The target is a DUF5666 domain-containing protein from unclassified Acidobacteriota, possibly a single domain of it. The binding site spans strands, loops and a small piece of helix.

Target sequence: MKSTISLTITTLFFGMTLFAHHSIVGTYDYNKHVTLDGKIVQVSLRNPHSFVQVEVADANGVVQRWSMEWGSAAVLVNQGVDRNSFKIGDQVQVTGNPARSGDTRARLETIRRPSDGLSWGGKPGQTVD

Starting binder, a 122-residue nanobody: QVQLVESGGGSVQPGGSLRLSCVVSGYTSNNYYVGWFRQVPGKGLEWVSGIFPLEGKTYYADSVKGRFTISQDNAKNTVYLQMNSLKPEDTAMYYCAARQLEPYMLGGLQYWGKGTQVTVSS

Co-folded model of the target and the binder:
Amino acid sequence: MKSTISLTITTLFFGMTLFAHHSIVGTYDYNKHVTLDGKIVQVSLRNPHSFVQVEVADANGVVQRWSMEWGSAAVLVNQGVDRNSFKIGDQVQVTGNPARSGDTRARLETIRRPSDGLSWGGKPGQTVD
Amino acid sequence: QVQLVESGGGSVQPGGSLRLSCVVSGYTSNNYYVGWFRQVPGKGLEWVSGIFPLEGKTYYADSVKGRFTISQDNAKNTVYLQMNSLKPEDTAMYYCAARQLEPYMLGGLQYWGKGTQVTVSS
């Protein structure tokens, strides 16, 4: 029960602690990176967040669906992304920061289509948005 | 200022091997994409293979998987395409093409080589 007493001591830092806690304990682990090869099965360009769903075969050949969280549609349009950029059926490499939960979700860092070189994103490890 | 120079083309019998080279100059970093493409007269351009030299990740069209291997020598700024078990349908002009991967900019291929001819015939 020492944590309940300590919790009351930290209430004066409530705004900073909660803000920092949300930044640190966010959905995605920004210290980790995954690189996935797969086929696009869904693209959703929306505000405040866009998503790309990619089917990825694991080492046993079992297909898993990864949800790659992208930026807002408004920001992506300014970067040249539209509904015809990456399409369902495209074979792509995606990189991102995986979910802390271990679910097949990641914050998208890069998306690249090798078949024609179409690419979006930053250097590995850079945060987008 | 970016230039791509292919070499290593030639004539070979079916089942033979060739290694193509693509020397990439003018980029200031290795954060770029290099793809091999081929064109048969009277047909469109076909993607063959690609590599991201910084990450070392490689990609192949289904038609060449298991026969072709793309690789790199970053010290020489060179990308190779090892072509084994060549078939008459692999006869084409082979081009390398590249793109610098820039933050938050959507884009495709920026520079192309002049090509090197590969001929597979008995």

Every structure and binding effect here is computed, not measured. Numbering runs sequentially along each chain, not by an antibody scheme, and residues belong to the binder unless assigned to the target.

At the start, Y33 in CDR1 and framework W47 hydrogen-bond to the backbone of target P114. In CDR2, Y59 hydrogen-bonds to target D37 and Q93, while L106 in CDR3 nestles among target G80, V81, F86 and L118. Each round changes the best design so far, called the reference.

## Round 1

Is predicted binding lower or higher after E55D+Q110E? Higher, and this becomes the reference. In CDR2, the shorter D55 keeps the salt bridge to target R112. In CDR3, position 110 previously has no steady contact and now sits near the like charge of target D116. Neither obviously explains the gain, though Y104 adds a hydrogen bond to the backbone of target G122.

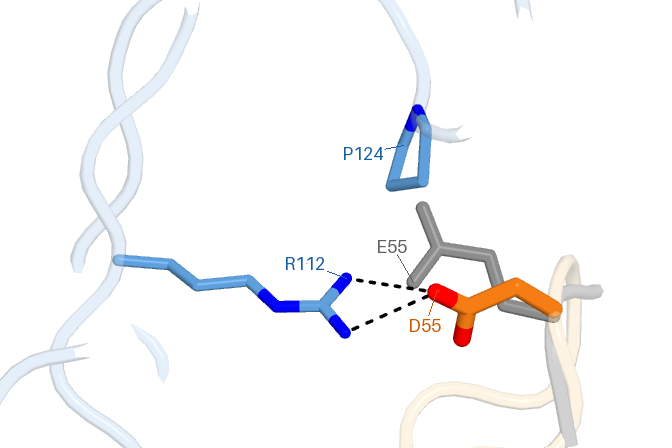
E55D near target R112 and P124, with the old binder laid onto the new pose (old side chain gray, new orange, target blue). Only one of the repeated predictions is pictured each time, with dashes for its possible hydrogen bonds; the text goes by what most predictions agree on, which may be fewer bonds.

## Round 2

What is the likely effect of Y33H+F52D+K57D? A large predicted loss, with no reliable pose. In the reference, Y33 and F52 both lie against target P114 and G117, and smaller, more polar residues may cover that loop poorly.

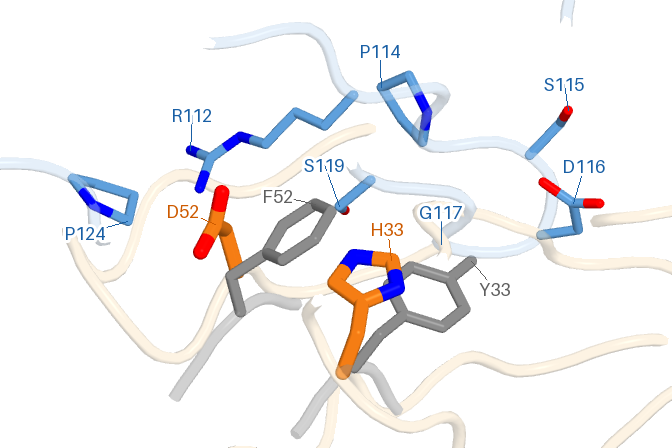
Y33H+F52D laid onto the earlier pose, near target R112, P114 and G117.

## Round 3

And the verdict on L54T+D55S+R99F? Strongly detrimental in the model. The pose moves, bringing T54 and S55 to target D129. The salt bridges from D55 to target R112 and from R99 in CDR3 to target D116 disappear, and the new contacts apparently cannot compensate.

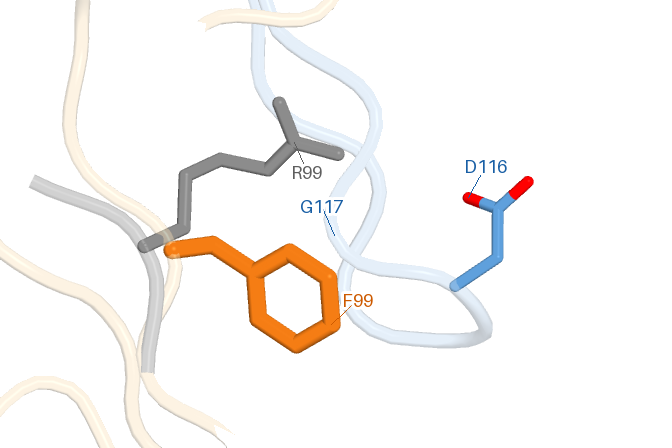
R99F beside target D116 and G117, with the old binder laid onto the new pose.

## Round 4

Does F52Y+K57Y+M105R retain less predicted affinity than the reference? No, it holds more, and all three changes carry forward. Position 52 keeps a ring against target R112, while position 57 trades a glancing touch there for packing on target T35. R105 largely gives up methionine's contact with target Q79, and Y59 regains its hydrogen bond to target D37. A broader aromatic surface on CDR2 may help, but no change is isolated.

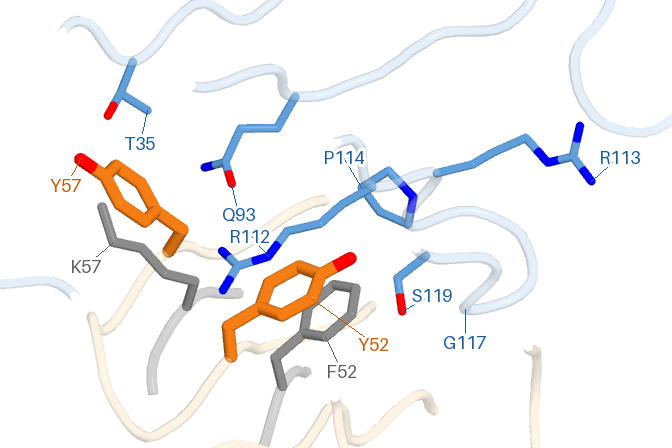
F52Y+K57Y near target T35, Q93 and R112.

## Round 5

Does modelled binding rise or fall with Y33T+Y52E+R105N? It falls sharply, leaving no dependable pose. Glutamate might seem a natural partner for target R112, but removing the rings that cover target R112 and P114 probably costs more than any charge pairing returns.

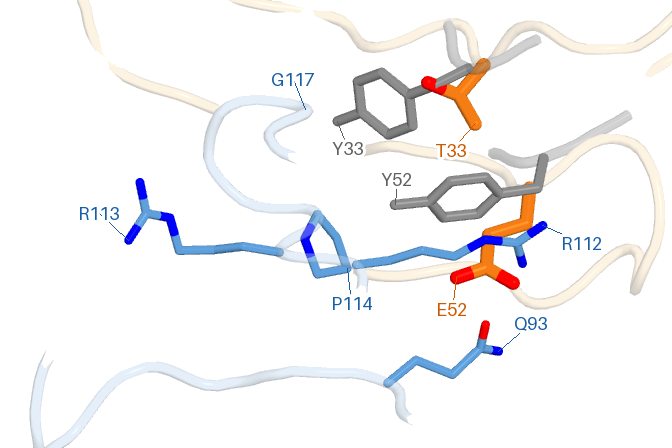
Y33T+Y52E laid onto the earlier pose, near target R112 and P114.

## Round 6

What should we expect from Y52N+Y57N+G107F? A large predicted loss, with a shifted pose. The small asparagines lose the tyrosines' packing on target R112 and T35. In CDR3, F107 loses glycine's backbone hydrogen bond to target S119, perhaps because bulk prevents a close approach.

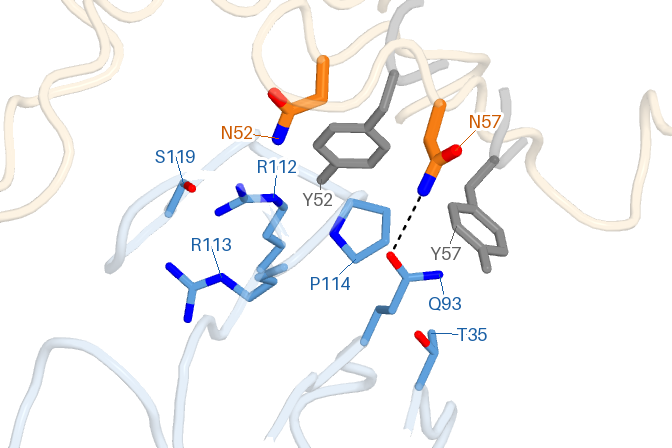
Y52N+Y57N near target T35, Q93 and R112.

## Round 7

How do we judge Y33T+Y52H? Detrimental, by prediction. H52 still rests on target R112, but T33 loses both the packing and the hydrogen bond at target P114. This suggests that tyrosine's reach matters, although Y59 also lets go of target D37.

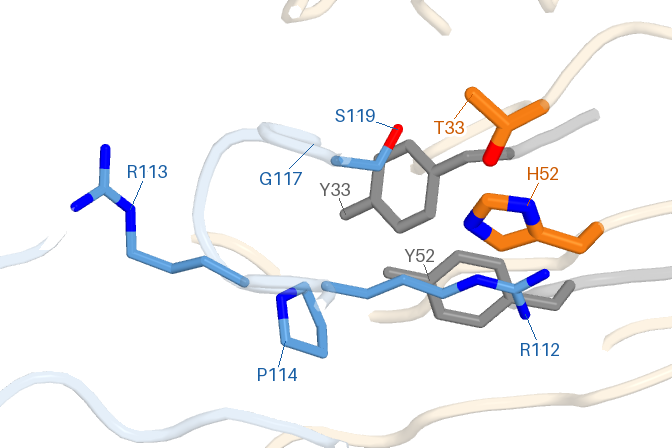
Y33T+Y52H near target R112, P114 and G117.

## Round 8

Is L54G+Y59K+Y104F expected to retain less affinity? Yes, less. K59 still touches target P114 but loses tyrosine's hydrogen bonds to target D37 and Q93. F104 broadens its contact from target G122 to include target Q79, W120 and G121, apparently without making up the difference. Position 54 stays out of steady contact.

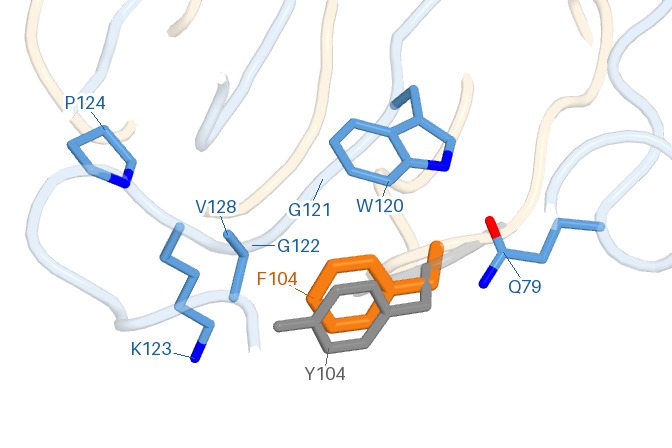
Y104F among target Q79, W120, G121 and G122.

## Round 9

Is computed binding weaker or stronger after Y33A+L54M+Y104T? Much weaker, and the binder cannot be placed with confidence. Removing the rings that meet target P114 and G122 is a plausible cause.

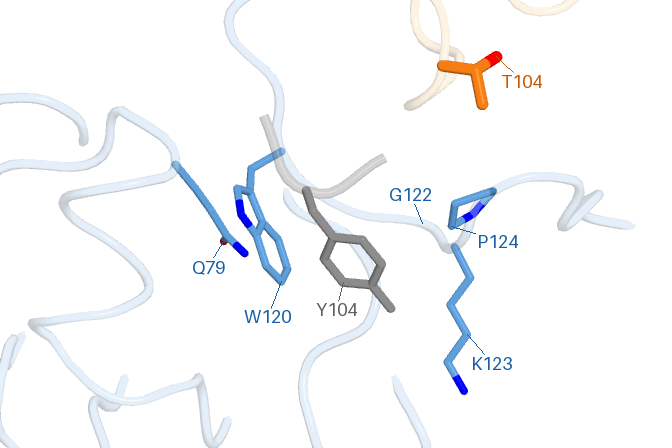
Y104T laid onto the earlier pose, near target Q79, W120 and G122.

## Round 10

What is Y59L+L106V likely to do? Greatly reduce predicted binding. Leucine has no hydroxyl to offer target D37 and Q93, and keeps only the contact with target P114. The shorter V106 holds its backbone bond to target Q79 but no longer reaches target F86. Both losses may contribute.

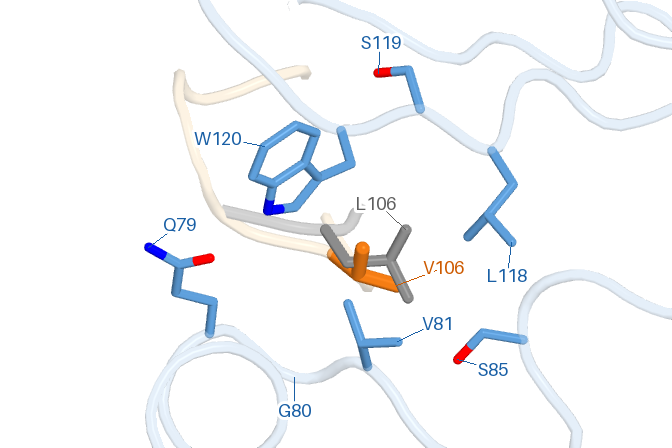
L106V near target Q79, V81, L118 and W120.

## Round 11

The verdict on Y59F+E102A+P103H? Detrimental in the calculation. F59 still lies against target Q93 and P114 but forms neither of tyrosine's hydrogen bonds. In CDR3, position 102 stays marginal and position 103 moves from target K123 to G122. The missing hydroxyl is a reasonable suspect, though bonds to target S119 also vanish.

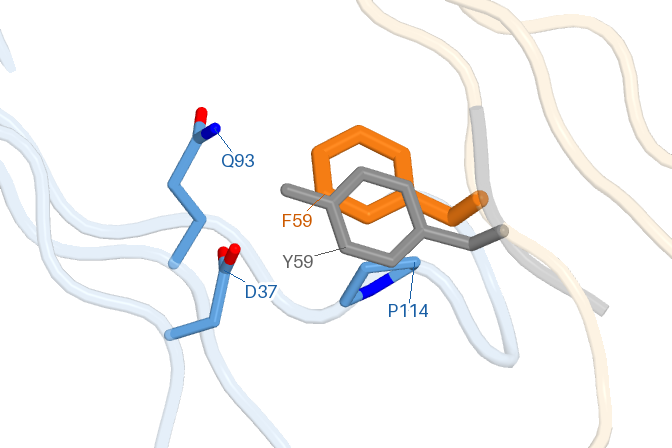
Y59F beside target D37, Q93 and P114.

## Round 12

Does P53V+R99N+L109I keep less modelled affinity than the reference? No, it holds more, and becomes the new reference. The compact amide of N99 hydrogen-bonds to the backbone of target G117, replacing arginine's bonds to target S119. Position 53 still makes no steady contact, and I109 eases away from target D116. L101 now meets target R112, so CDR3 may be settling more favorably.

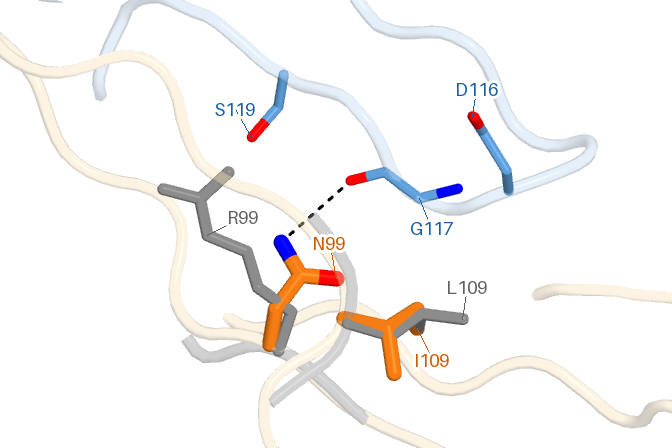
R99N+L109I near target D116, G117 and S119.

## Round 13

Is predicted binding lower or higher with Y33E+Y52L+L106M? Far lower, with no trustworthy pose. Both rings over target P114 are gone, which may be cause enough, so we learn little about methionine in place of L106.

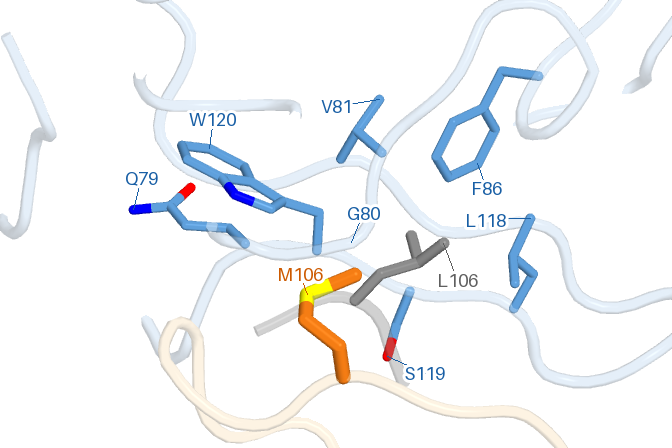
L106M laid onto the earlier pose, near target V81, F86 and L118.

## Round 14

What effect is expected of E102T+G108W? A large loss in computed binding. Position 102 remains peripheral, W108 presses on target L118 where glycine only grazes it, and L101 leaves target R112. These contacts hardly explain so large a drop; CDR3 may need glycine's flexibility.

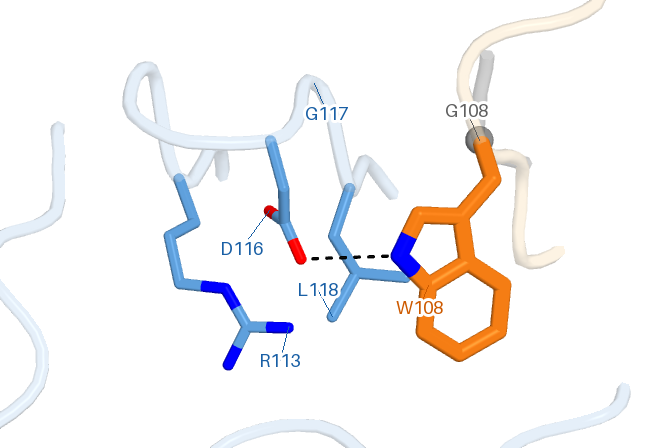
G108W near target D116, G117 and L118.

## Round 15

How does Y52F+N99R+I109L fare? Worse, the model says. Restoring these starting residues shifts the pose, and R99 packs against target G117 without asparagine's hydrogen bond. L101 loses target R112 and G107 loses its bond to target S119, suggesting a less favorable seating of CDR3.

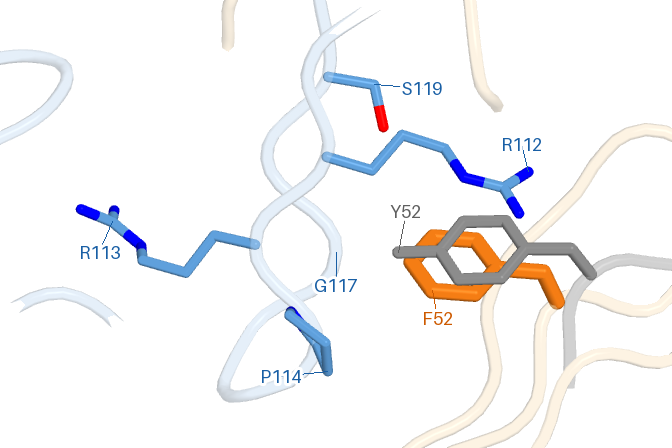
Y52F near target R112, P114 and G117.

## Round 16

Does Y52F+N99D+L101V retain less predicted affinity? Yes, far less. F52 keeps target R112 but loses target P114, and the shorter V101 no longer reaches target R112. D99 loses the bond to target G117, perhaps because aspartate lacks asparagine's hydrogen-bond donor.

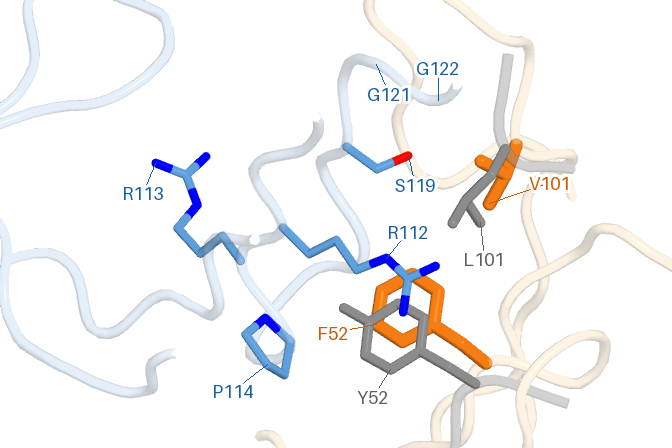
Y52F+L101V near target R112, P114 and S119.

## Round 17

Does modelled binding go down or up after L101Y+E102L+G107A? Far down, and no credible pose emerges. Added bulk might crowd target R112 at position 101, or disturb the backbone bond from position 107 to target S119, but we cannot separate these possibilities.

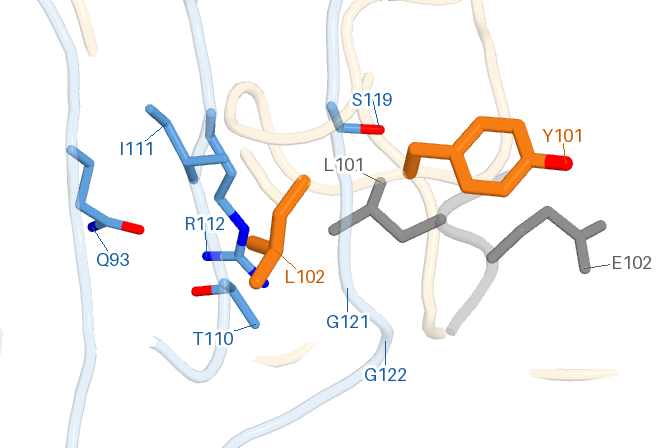
L101Y+E102L laid onto the earlier pose, near target R112, S119 and G121.

## What the target wants

The best design comes from round 12 and is predicted to bind far better than the start. It carries F52Y+P53V+E55D+K57Y+R99N+M105R+L109I+Q110E.

Final sequence: QVQLVESGGGSVQPGGSLRLSCVVSGYTSNNYYVGWFRQVPGKGLEWVSGIYVLDGYTYYADSVKGRFTISQDNAKNTVYLQMNSLKPEDTAMYYCAANQLEPYRLGGIEYWGKGTQVTVSS

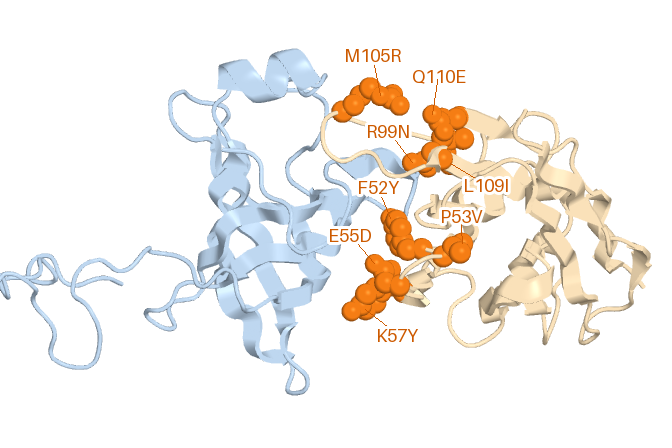
The final complex, with the target pale blue, the binder pale orange and changed side chains as orange spheres.

The predictions favor aromatic residues around target P114: Y33, W47, Y52 and Y59, with Y59 also hydrogen-bonding to target D37 and Q93. Nearby, Y57 covers target T35, while target R112 receives an acidic partner in D55 and packing from Y52 and L101. In CDR3, they favor a neutral amide at 99 for the backbone of target G117, a leucine at 106 that reaches target F86, and glycines at 107 and 108.

They disfavor replacing Y33 or Y59, putting small polar or acidic residues at 52, and enlarging those glycines. Because every round combines changes, these preferences are inferences, best supported where the pattern recurs, as at positions 33 and 59.